User: The target is a 3'-5' exonuclease from Lachnospiraceae.

Target sequence: MNHIVVDLEMNPISKKHPARAVCRSEIIEIGAVLIDENLNEIAAFRTYVRPEYNIRINPDVEKLTGISFAMVENAPCFSEAFHMFTDWCLGTGKEFVIHAWRNADYAQIKHEIELKGYQPSEEEKRITETP

Starting antibody Fv, heavy (HC) and light (LC) chains each numbered sequentially: VH: EVQLVQSGPELKKPGASVKVSCKASGYTFTEYDMNWVRQAPGQGLEWMGWIDTEDGEPTYADDFKGRFVFSLDTSVSTAYLQISSLKAEDTAVYYCERISNENNWGQGTLVTVSS VL: DIQVTQSPSSLSASVGDRVTITCITSTDDRAVANWYQQKPGKVPKLLISGTYTLKPGVPSRFSGSGSGTDFTLTISSLQPEDVATYYCLQISNTSITFGQGTKVEIK

Predicted structure:
Amino acid sequence: MNHIVVDLEMNPISKKHPARAVCRSEIIEIGAVLIDENLNEIAAFRTYVRPEYNIRINPDVEKLTGISFAMVENAPCFSEAFHMFTDWCLGTGKEFVIHAWRNADYAQIKHEIELKGYQPSEEEKRITETP
Amino acid sequence: EVQLVQSGPELKKPGASVKVSCKASGYTFTEYDMNWVRQAPGQGLEWMGWIDTEDGEPTYADDFKGRFVFSLDTSVSTAYLQISSLKAEDTAVYYCERISNENNWGQGTLVTVSS
Amino acid sequence: DIQVTQSPSSLSASVGDRVTITCITSTDDRAVANWYQQKPGKVPKLLISGTYTLKPGVPSRFSGSGSGTDFTLTISSLQPEDVATYYCLQISNTSITFGQGTKVEIK
């Protein structure tokens, strides 16, 4: 049984946007590692994600993460980036269990799928369900 | 289990004020913002706005800018809706709803404004 | 000046009928729709979020679709327990607005 460990970086949605009443933040980076049963890292995935509701990275987020708006402004949007991530997960060819670094990362993925109207496939739904 | 328990019904005269409470339990209060929704008798749902539970900053829908004030007491995990200068047209059920992608509604508070 | 219009405002259908409720908005700036069911004397219940996502415990006869300015709730085979008023909530970059509601009854 392989393990995929996911870690997200997020940028808060400005309180001026009505979307904030649905979801507090947007993912700006998806990172993941594939770990085998012997705890060896055997693959990695990483993509920046272009925010759709913000035109800036919050200064505190930039300081903490090192991610500037220039780094994400031409990155894939959430729907594209998430699909790239799920393709990577499914393309490993082995059974796996997904672990988020934090419980908030699971919630963020679910909220953002709904905020941005992404329609996951049946295969993708197995990735988005909380274990 | 997430629960939102609202204060009981209120009967008020025009010109008075009312404060509706919404006490949250079963989760970390400051992790989810709070919507307020109004429903006048026989009428549809109206989104009133929301409050950021981390810093207490409210956002109001255009029709609710003025006499309607959202506030918090995070020490008791409670959101408040205060309505001043009550009018007969404020008669409605007022709901709190946790902003979450789940079904987390308060039971509603009937405010009746009558002479 | 965002407008969200549900159609029809009321309908009456037989058990087993396919029911379609539409929600049309005047803005399409990254809009999605949530759908709520409300039975008399009860709090609203979220059925579908983000246009497509069926919430846990909601029967599979309910589905959502749409994009841009047009959103649809479909009940593939109406059941007696589906008698209720249905509301869309349109969420966009510029607004959050409920539709006026659609009352569904059995003939």
């Amino acid at each position: 049984m392989n393990h995929i460990v996911v870690d997200l970086e997020m940028n808060p949605i400005s309180k001026k946007h009505p979307a904030r009443a649905v979801c507090r933040s947007e993912i700006i980076e998806i990172g993941a590692v594939l770990i085998d049963e012997n705890l060896n890292e055997i693959a990695a995935f990483r993509t920046y994600v272009r925010p759709e509701y913000n035109i800036r990275i919050n200064p505190d987020v930039e300081k903490l993460t090192g991610i500037s708006f220039a780094m994400v402004e031409n990155a894939p949007c959430f729907s594209e980036a998430f699909h790239m991530f799920t393709d990577w997960c499914l393309g490993t060819g082995k059974e796996f269990v997904i672990h988020a670094w934090r419980n908030a990362d699971y919630a963020q993925i679910k909220h953002e799928i709904e905020l941005k109207g992404y329609q996951p496939s049946e295969e993708e739904k197995r990735i988005t369900e909380t274990p | 289990e997430v629960q939102l328990v609202q204060s009981g019904p209120e009967l008020k005269k025009p010109g008075a004020s009312v404060k509706v409470s919404c006490k949250a339990s079963g989760y970390t209060f400051t992790e989810y913002d709070m919507n307020w929704v109004r429903q006048a008798p026989g009428q549809g749902l109206e989104w009133m706005g929301w409050i950021d539970t981390e810093d207490g900053e409210p956002t109001y829908a255009d029709d609710f800018k003025g006499r309607f004030v959202f506030s918090l007491d995070t020490s008791v995990s409670t959101a408040y809706l205060q309505i001043s200068s009550l009018k007969a047209e404020d008669t409605a059920v007022y709901y709190c709803e946790r902003i979450s992608n789940e079904n987390n509604w308060g039971q509603g508070t009937l405010v009746t404004v009558s002479s | 000046d965002i407008q969200v219009t549900q159609s029809p405002s009321s309908l009456s259908a037989s058990v087993g009928d396919r029911v379609t409720i539409t929600c049309i908005t005047s803005t399409d700036d990254r809009a999605v729709a949530n759908w709520y069911q409300q039975k008399p004397g009860k709090v609203p219940k979220l059925l579908i979020s983000g246009t497509y996502t069926l919430k846990p415990g909601v029967p599979s006869r309910f589905s959502g679709s749409g994009s841009g300015t047009d959103f649809t709730l479909t009940i593939s085979s109406l059941q007696p327990e589906d008698v209720a008023t249905y509301y869309c909530l349109q969420i966009s970059n510029t607004s959050i607005t409920f539709g006026q509601g659609t009352k569904v009854e059995i003939k």

All structures and binding effects here are predicted, not measured.

Do LC V32I, S49T and S95D improve recognition of the target?

Expert: No, predicted recognition worsens sharply. LC Ser49 originally hydrogen-bonds to target Glu114, while LC Val32 and Ser95 only graze the target. The variant cannot be placed reliably, so the cause is unclear.

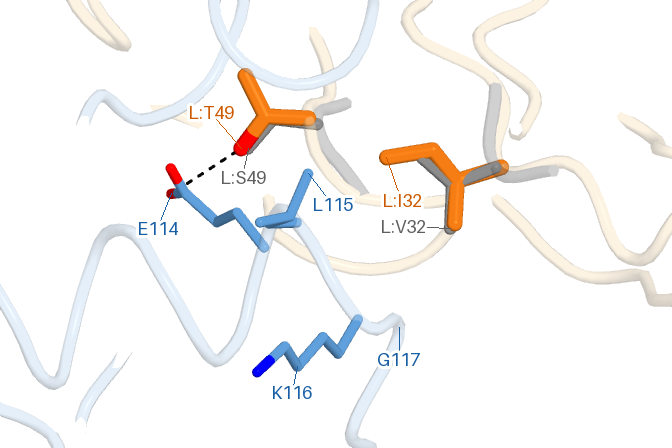
LC V32I and S49T near target Glu114 to Gly117, with old side chains gray, new ones orange and target residues blue. The close-ups each come from a single predicted structure, whose polar contacts are dashed; the discussion ignores those that don't recur across predictions.

User: Would HC Y32F with LC Y52W be a gain or a loss?

Expert: A predicted loss. LC Tyr52, in CDR-L2, rests against target Gly117 and Gln119, while HC Tyr32 is peripheral. Tryptophan might be too bulky, but the new binding geometry is too uncertain to tell.

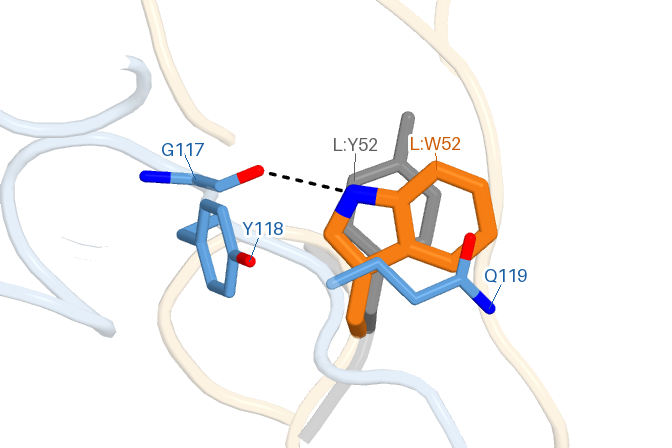
LC Y52W beside target Gly117, Tyr118 and Gln119.

User: Imagine changing only HC I99A. How would affinity compare?

Expert: Predicted affinity is much higher, making this the incumbent. In CDR-H3, Ile99 contacts target Ala21 and Val22; alanine keeps only Ala21. HC Asn35 and Thr59 gain hydrogen bonds to the target backbone, and HC Trp47 reaches target Ala21. Removing bulk probably lets this helix settle closer, outweighing a lost salt bridge to target Lys15.

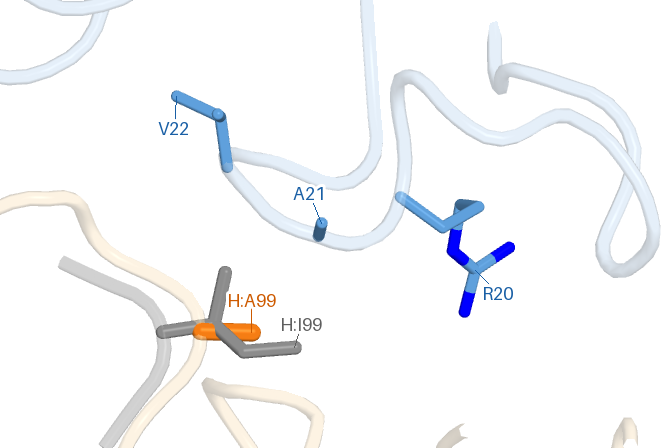
HC I99A beside target Arg20, Ala21 and Val22.

User: Is binding enhanced by LC I91F?

Expert: No, it is predicted to be essentially unaltered, so isoleucine stays. This CDR-L3 position trades target Pro18 for Val22, apparently one hydrophobic contact for another, and contacts gained elsewhere bring no clear benefit.

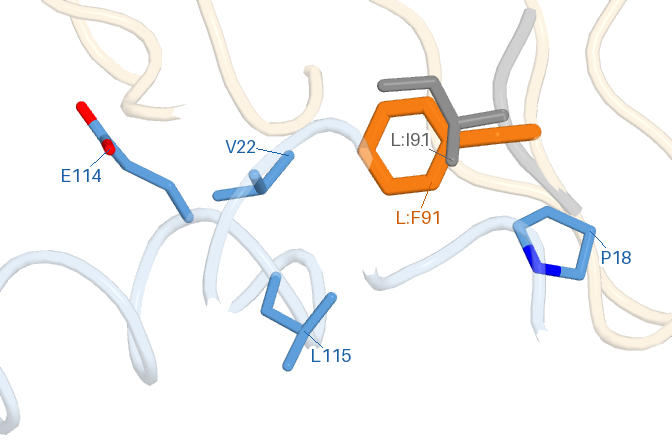
LC I91F near target Pro18 and Val22.

User: Determine whether binding rises after HC E31D.

Expert: No, it stays flat in the prediction, and glutamate remains. Either acid in CDR-H1 only brushes target Arg24, so shortening it probably matters little.

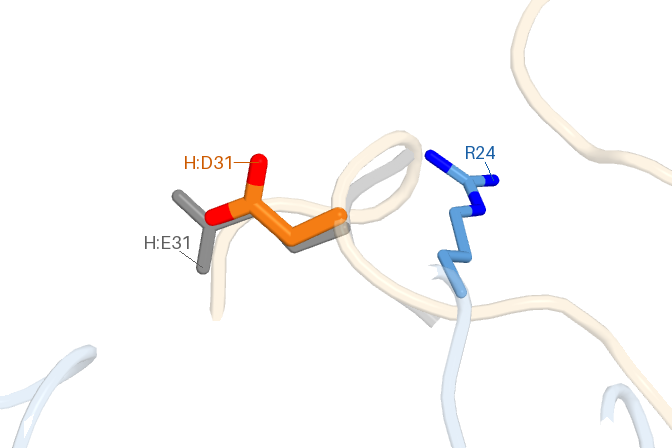
HC E31D near target Arg24.

User: How would you characterise the impact of HC S100F with LC T53M on the bound state?

Expert: The modelled bound state is stabilised, and both enter the incumbent. HC Ser100 offers a backbone hydrogen bond to target His111; phenylalanine instead bonds backbone to backbone with target Ala21 and lies against Val22, Cys23 and Arg24. LC Met53 extends threonine's contact with target Glu114 to Lys110 and Ile113. Extra buried surface plausibly helps, though either substitution could be responsible.

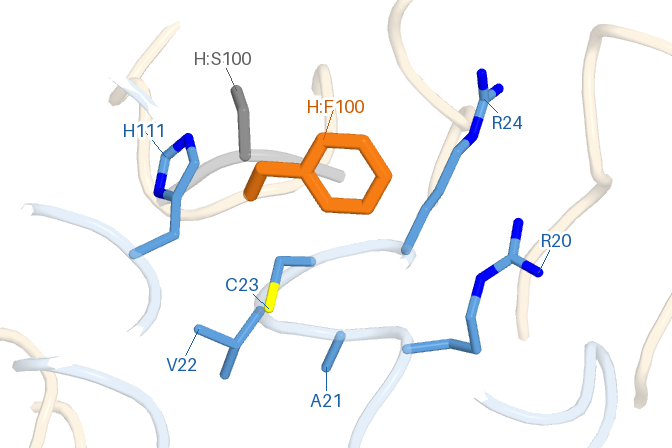
HC S100F among target Ala21 to Arg24 and His111.

User: Do HC F100Y, HC N101R and LC S49P improve recognition?

Expert: No, predicted recognition is far worse. HC Tyr100 keeps the ring's contacts and adds hydrogen bonds, but HC Arg101 shifts to target Val22, and LC Pro49 has no donor. Both Asn101's and Ser49's hydrogen bonds to target Glu114 disappear, a likely but unisolated cause.

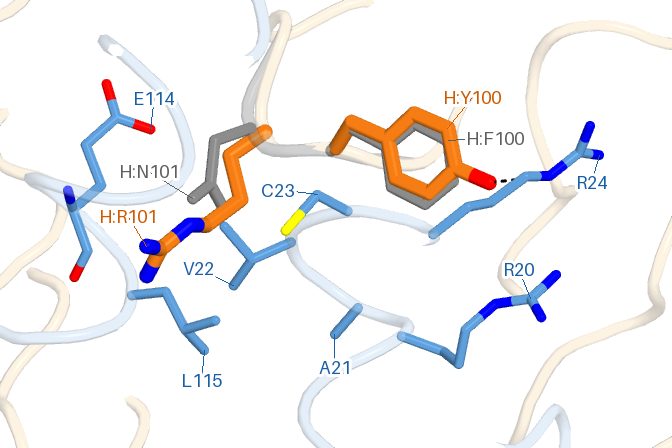
HC F100Y and N101R near target Val22, Arg24 and Glu114.

User: Would LC Y52F with T94I be a gain or a loss?

Expert: Neither one is predicted, so the incumbent stands. Phenylalanine meets target Gly117 and Gln119 just as tyrosine does, suggesting the hydroxyl is dispensable. Either residue at LC 94 scarcely reaches target Pro18.

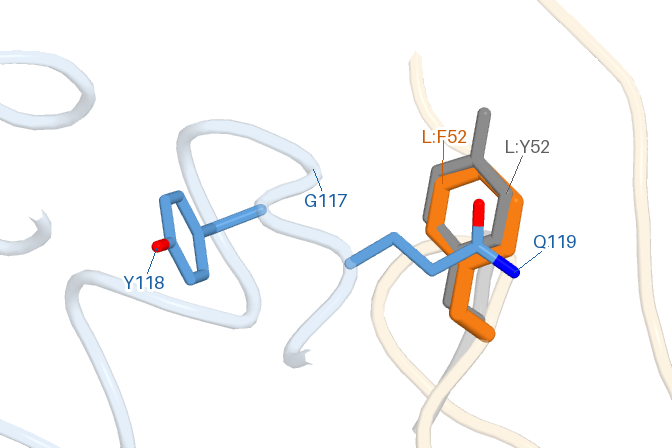
LC Y52F beside target Gly117 and Gln119.

User: Imagine the incumbent with HC T59P and N101V. How would affinity compare?

Expert: Expected affinity is much lower. HC Val101 touches target Val22, His111 and Glu114, but cannot replace asparagine's hydrogen bond to that carboxylate. HC Pro59 loses threonine's contact with target Lys16, whose salt bridge to HC Glu57 also breaks. Either substitution could be costly.

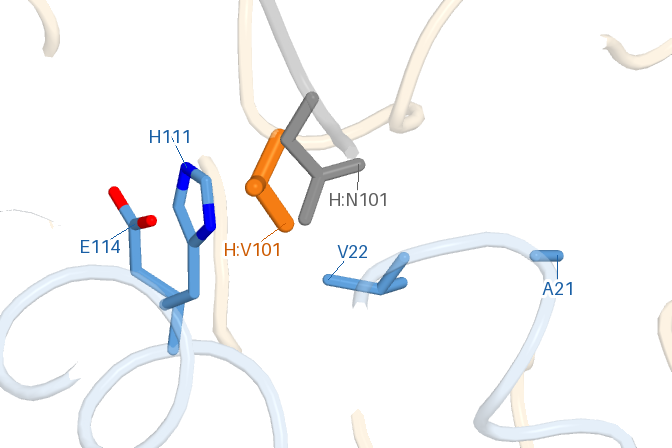
HC N101V near target Val22, His111 and Glu114.

User: Is binding enhanced by LC I91F on the present incumbent?

Expert: No, predicted binding is greatly diminished. The side chain moves from target Ala21 to Val22, while HC Trp50 loses target Lys16 and His17, and the HC Glu57 bridge to Lys16 breaks. This substitution was neutral earlier; perhaps HC Phe100, also beside target Val22, now leaves too little room for another ring.

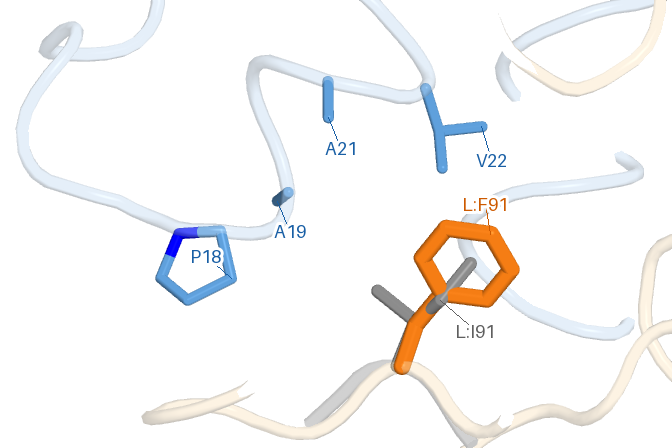
LC I91F near target Ala21 and Val22.

User: Determine whether binding rises after HC E31Q, LC V32Y and LC I96F.

Expert: No, it falls steeply in the prediction. HC Gln31 moves from near target Arg24 to Ala104, LC Tyr32 from near target Glu114–Gly117 to Val22, and LC Phe96 from target Pro18 to Ala21. The larger rings may push the binder into a poorer position, but their effects cannot be separated.

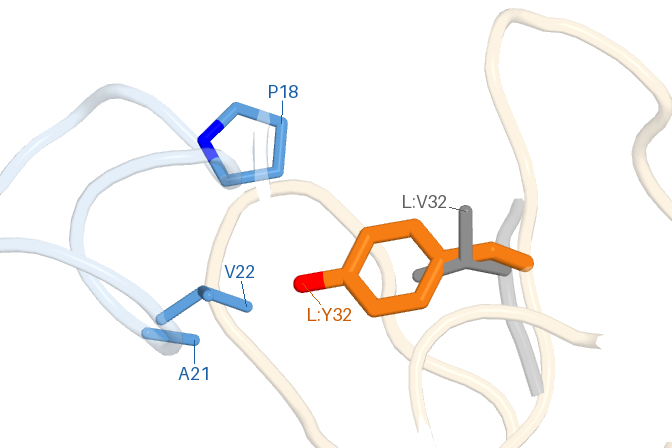
LC V32Y near target Pro18, Ala21 and Val22, with the old binder laid onto the new pose.

User: How do HC D33G, LC M53T and LC N93S affect the bound state?

Expert: It is predicted to be stabilised, so all three are carried forward. HC Gly33 gives up salt bridges to target Arg20 and Arg24, and LC Thr53 loses most of methionine's packing. LC Ser93 keeps asparagine's contact with target Tyr53 and gains a backbone hydrogen bond to target His17, while HC Glu31's backbone now bonds to target Arg24. Smaller residues may allow better seating, though the contacts do not fully explain the gain.

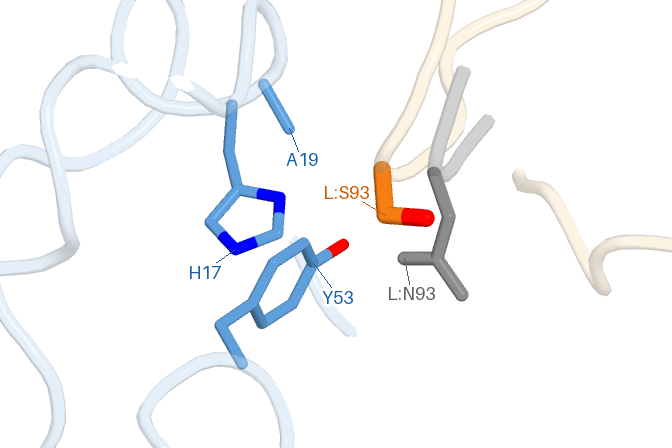
LC N93S beside target His17, Ala19 and Tyr53.

User: Do HC E31D, HC G33D and LC I91Y improve recognition?

Expert: No, predicted recognition worsens greatly. HC Asp33 recovers its salt bridges, but HC Asp31 loses the backbone bond to target Arg24. LC Tyr91 leaves target Ala19, keeps Val22 and reaches Leu115 and the Glu114 backbone, while HC Asn101 loses its hydrogen bond to Glu114. Crowding at LC 91 would fit the phenylalanine results, but is not isolated here.

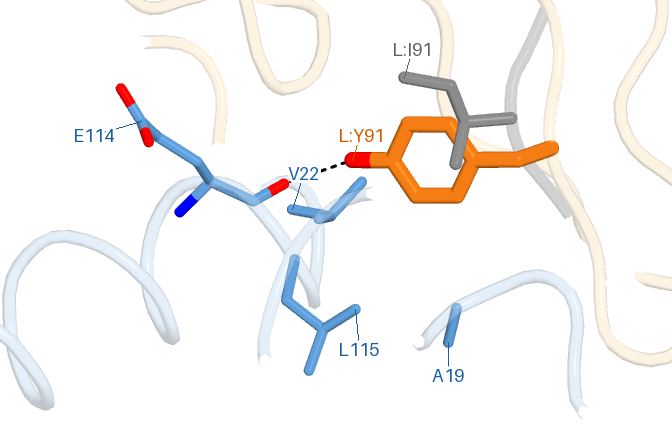
LC I91Y near target Ala19, Val22, Glu114 and Leu115.

User: Would HC F100L be a gain or a loss?

Expert: A predicted loss. Leucine still touches target Ala21 and Val22, but lacks phenylalanine's contacts with Arg24 and His111 and its backbone bond to Ala21. The broad, flat ring seems to matter beyond hydrophobicity alone.

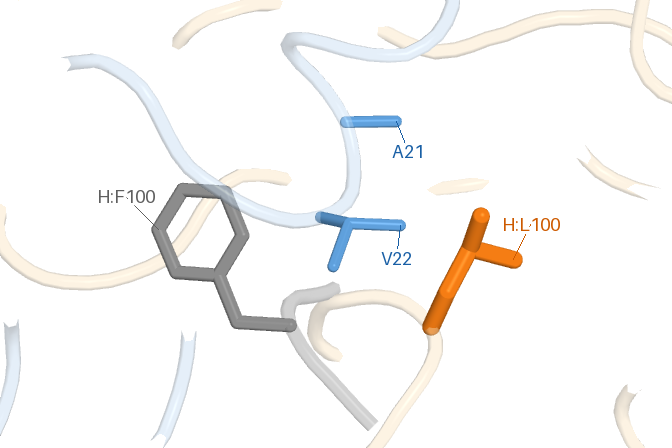
HC F100L beside target Ala21 and Val22, with the old binder laid onto the new pose.

User: Imagine HC F100L together with LC I96L. How would affinity compare?

Expert: Predicted affinity is lower than the incumbent's. HC Leu100 sheds the same contacts, and LC Leu96 sits against target Pro18 as isoleucine does, offering no evident compensation.

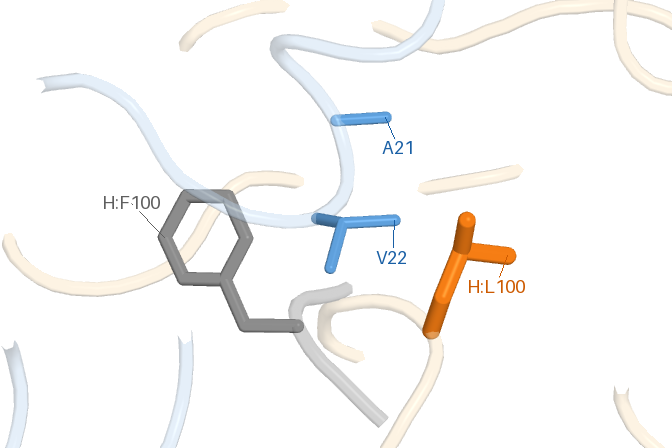
HC F100L in the double variant, beside target Ala21 and Val22, with the old binder laid onto the new pose.

User: Which design is best overall, and what does this target want?

Expert: The best carries HC D33G, I99A and S100F plus LC N93S. It is predicted to bind far better than the start, with a confidently modelled interface.

Final sequence: VH: EVQLVQSGPELKKPGASVKVSCKASGYTFTEYGMNWVRQAPGQGLEWMGWIDTEDGEPTYADDFKGRFVFSLDTSVSTAYLQISSLKAEDTAVYYCERAFNENNWGQGTLVTVSS VL: DIQVTQSPSSLSASVGDRVTITCITSTDDRAVANWYQQKPGKVPKLLISGTYTLKPGVPSRFSGSGSGTDFTLTISSLQPEDVATYYCLQISSTSITFGQGTKVEIK

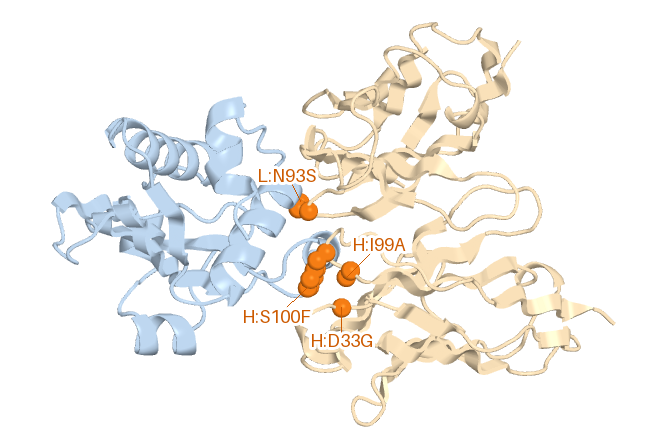
The final complex, with the target pale blue, the binder pale orange and side chains differing from the start as orange spheres.

The predictions favor small alanine at HC 99 beside phenylalanine at HC 100, covering target Ala21, Val22, Arg24 and His111. They favor keeping polar HC Asn101 and LC Ser49 for target Glu114, which also pairs with LC Lys55. Acidic HC Asp52, Glu54 and Asp55 meet target Lys15, Arg20 and Arg24, although an acid at HC 33 appears unnecessary. LC 52 suits tyrosine or phenylalanine, and LC Ile91 and Ile96 supply aliphatic packing around target Pro18, Ala19 and Val22.

They disfavor leucine at HC 100, a ring at LC 91 once HC Phe100 is present, and combinations that sacrifice hydrogen bonds to target Glu114.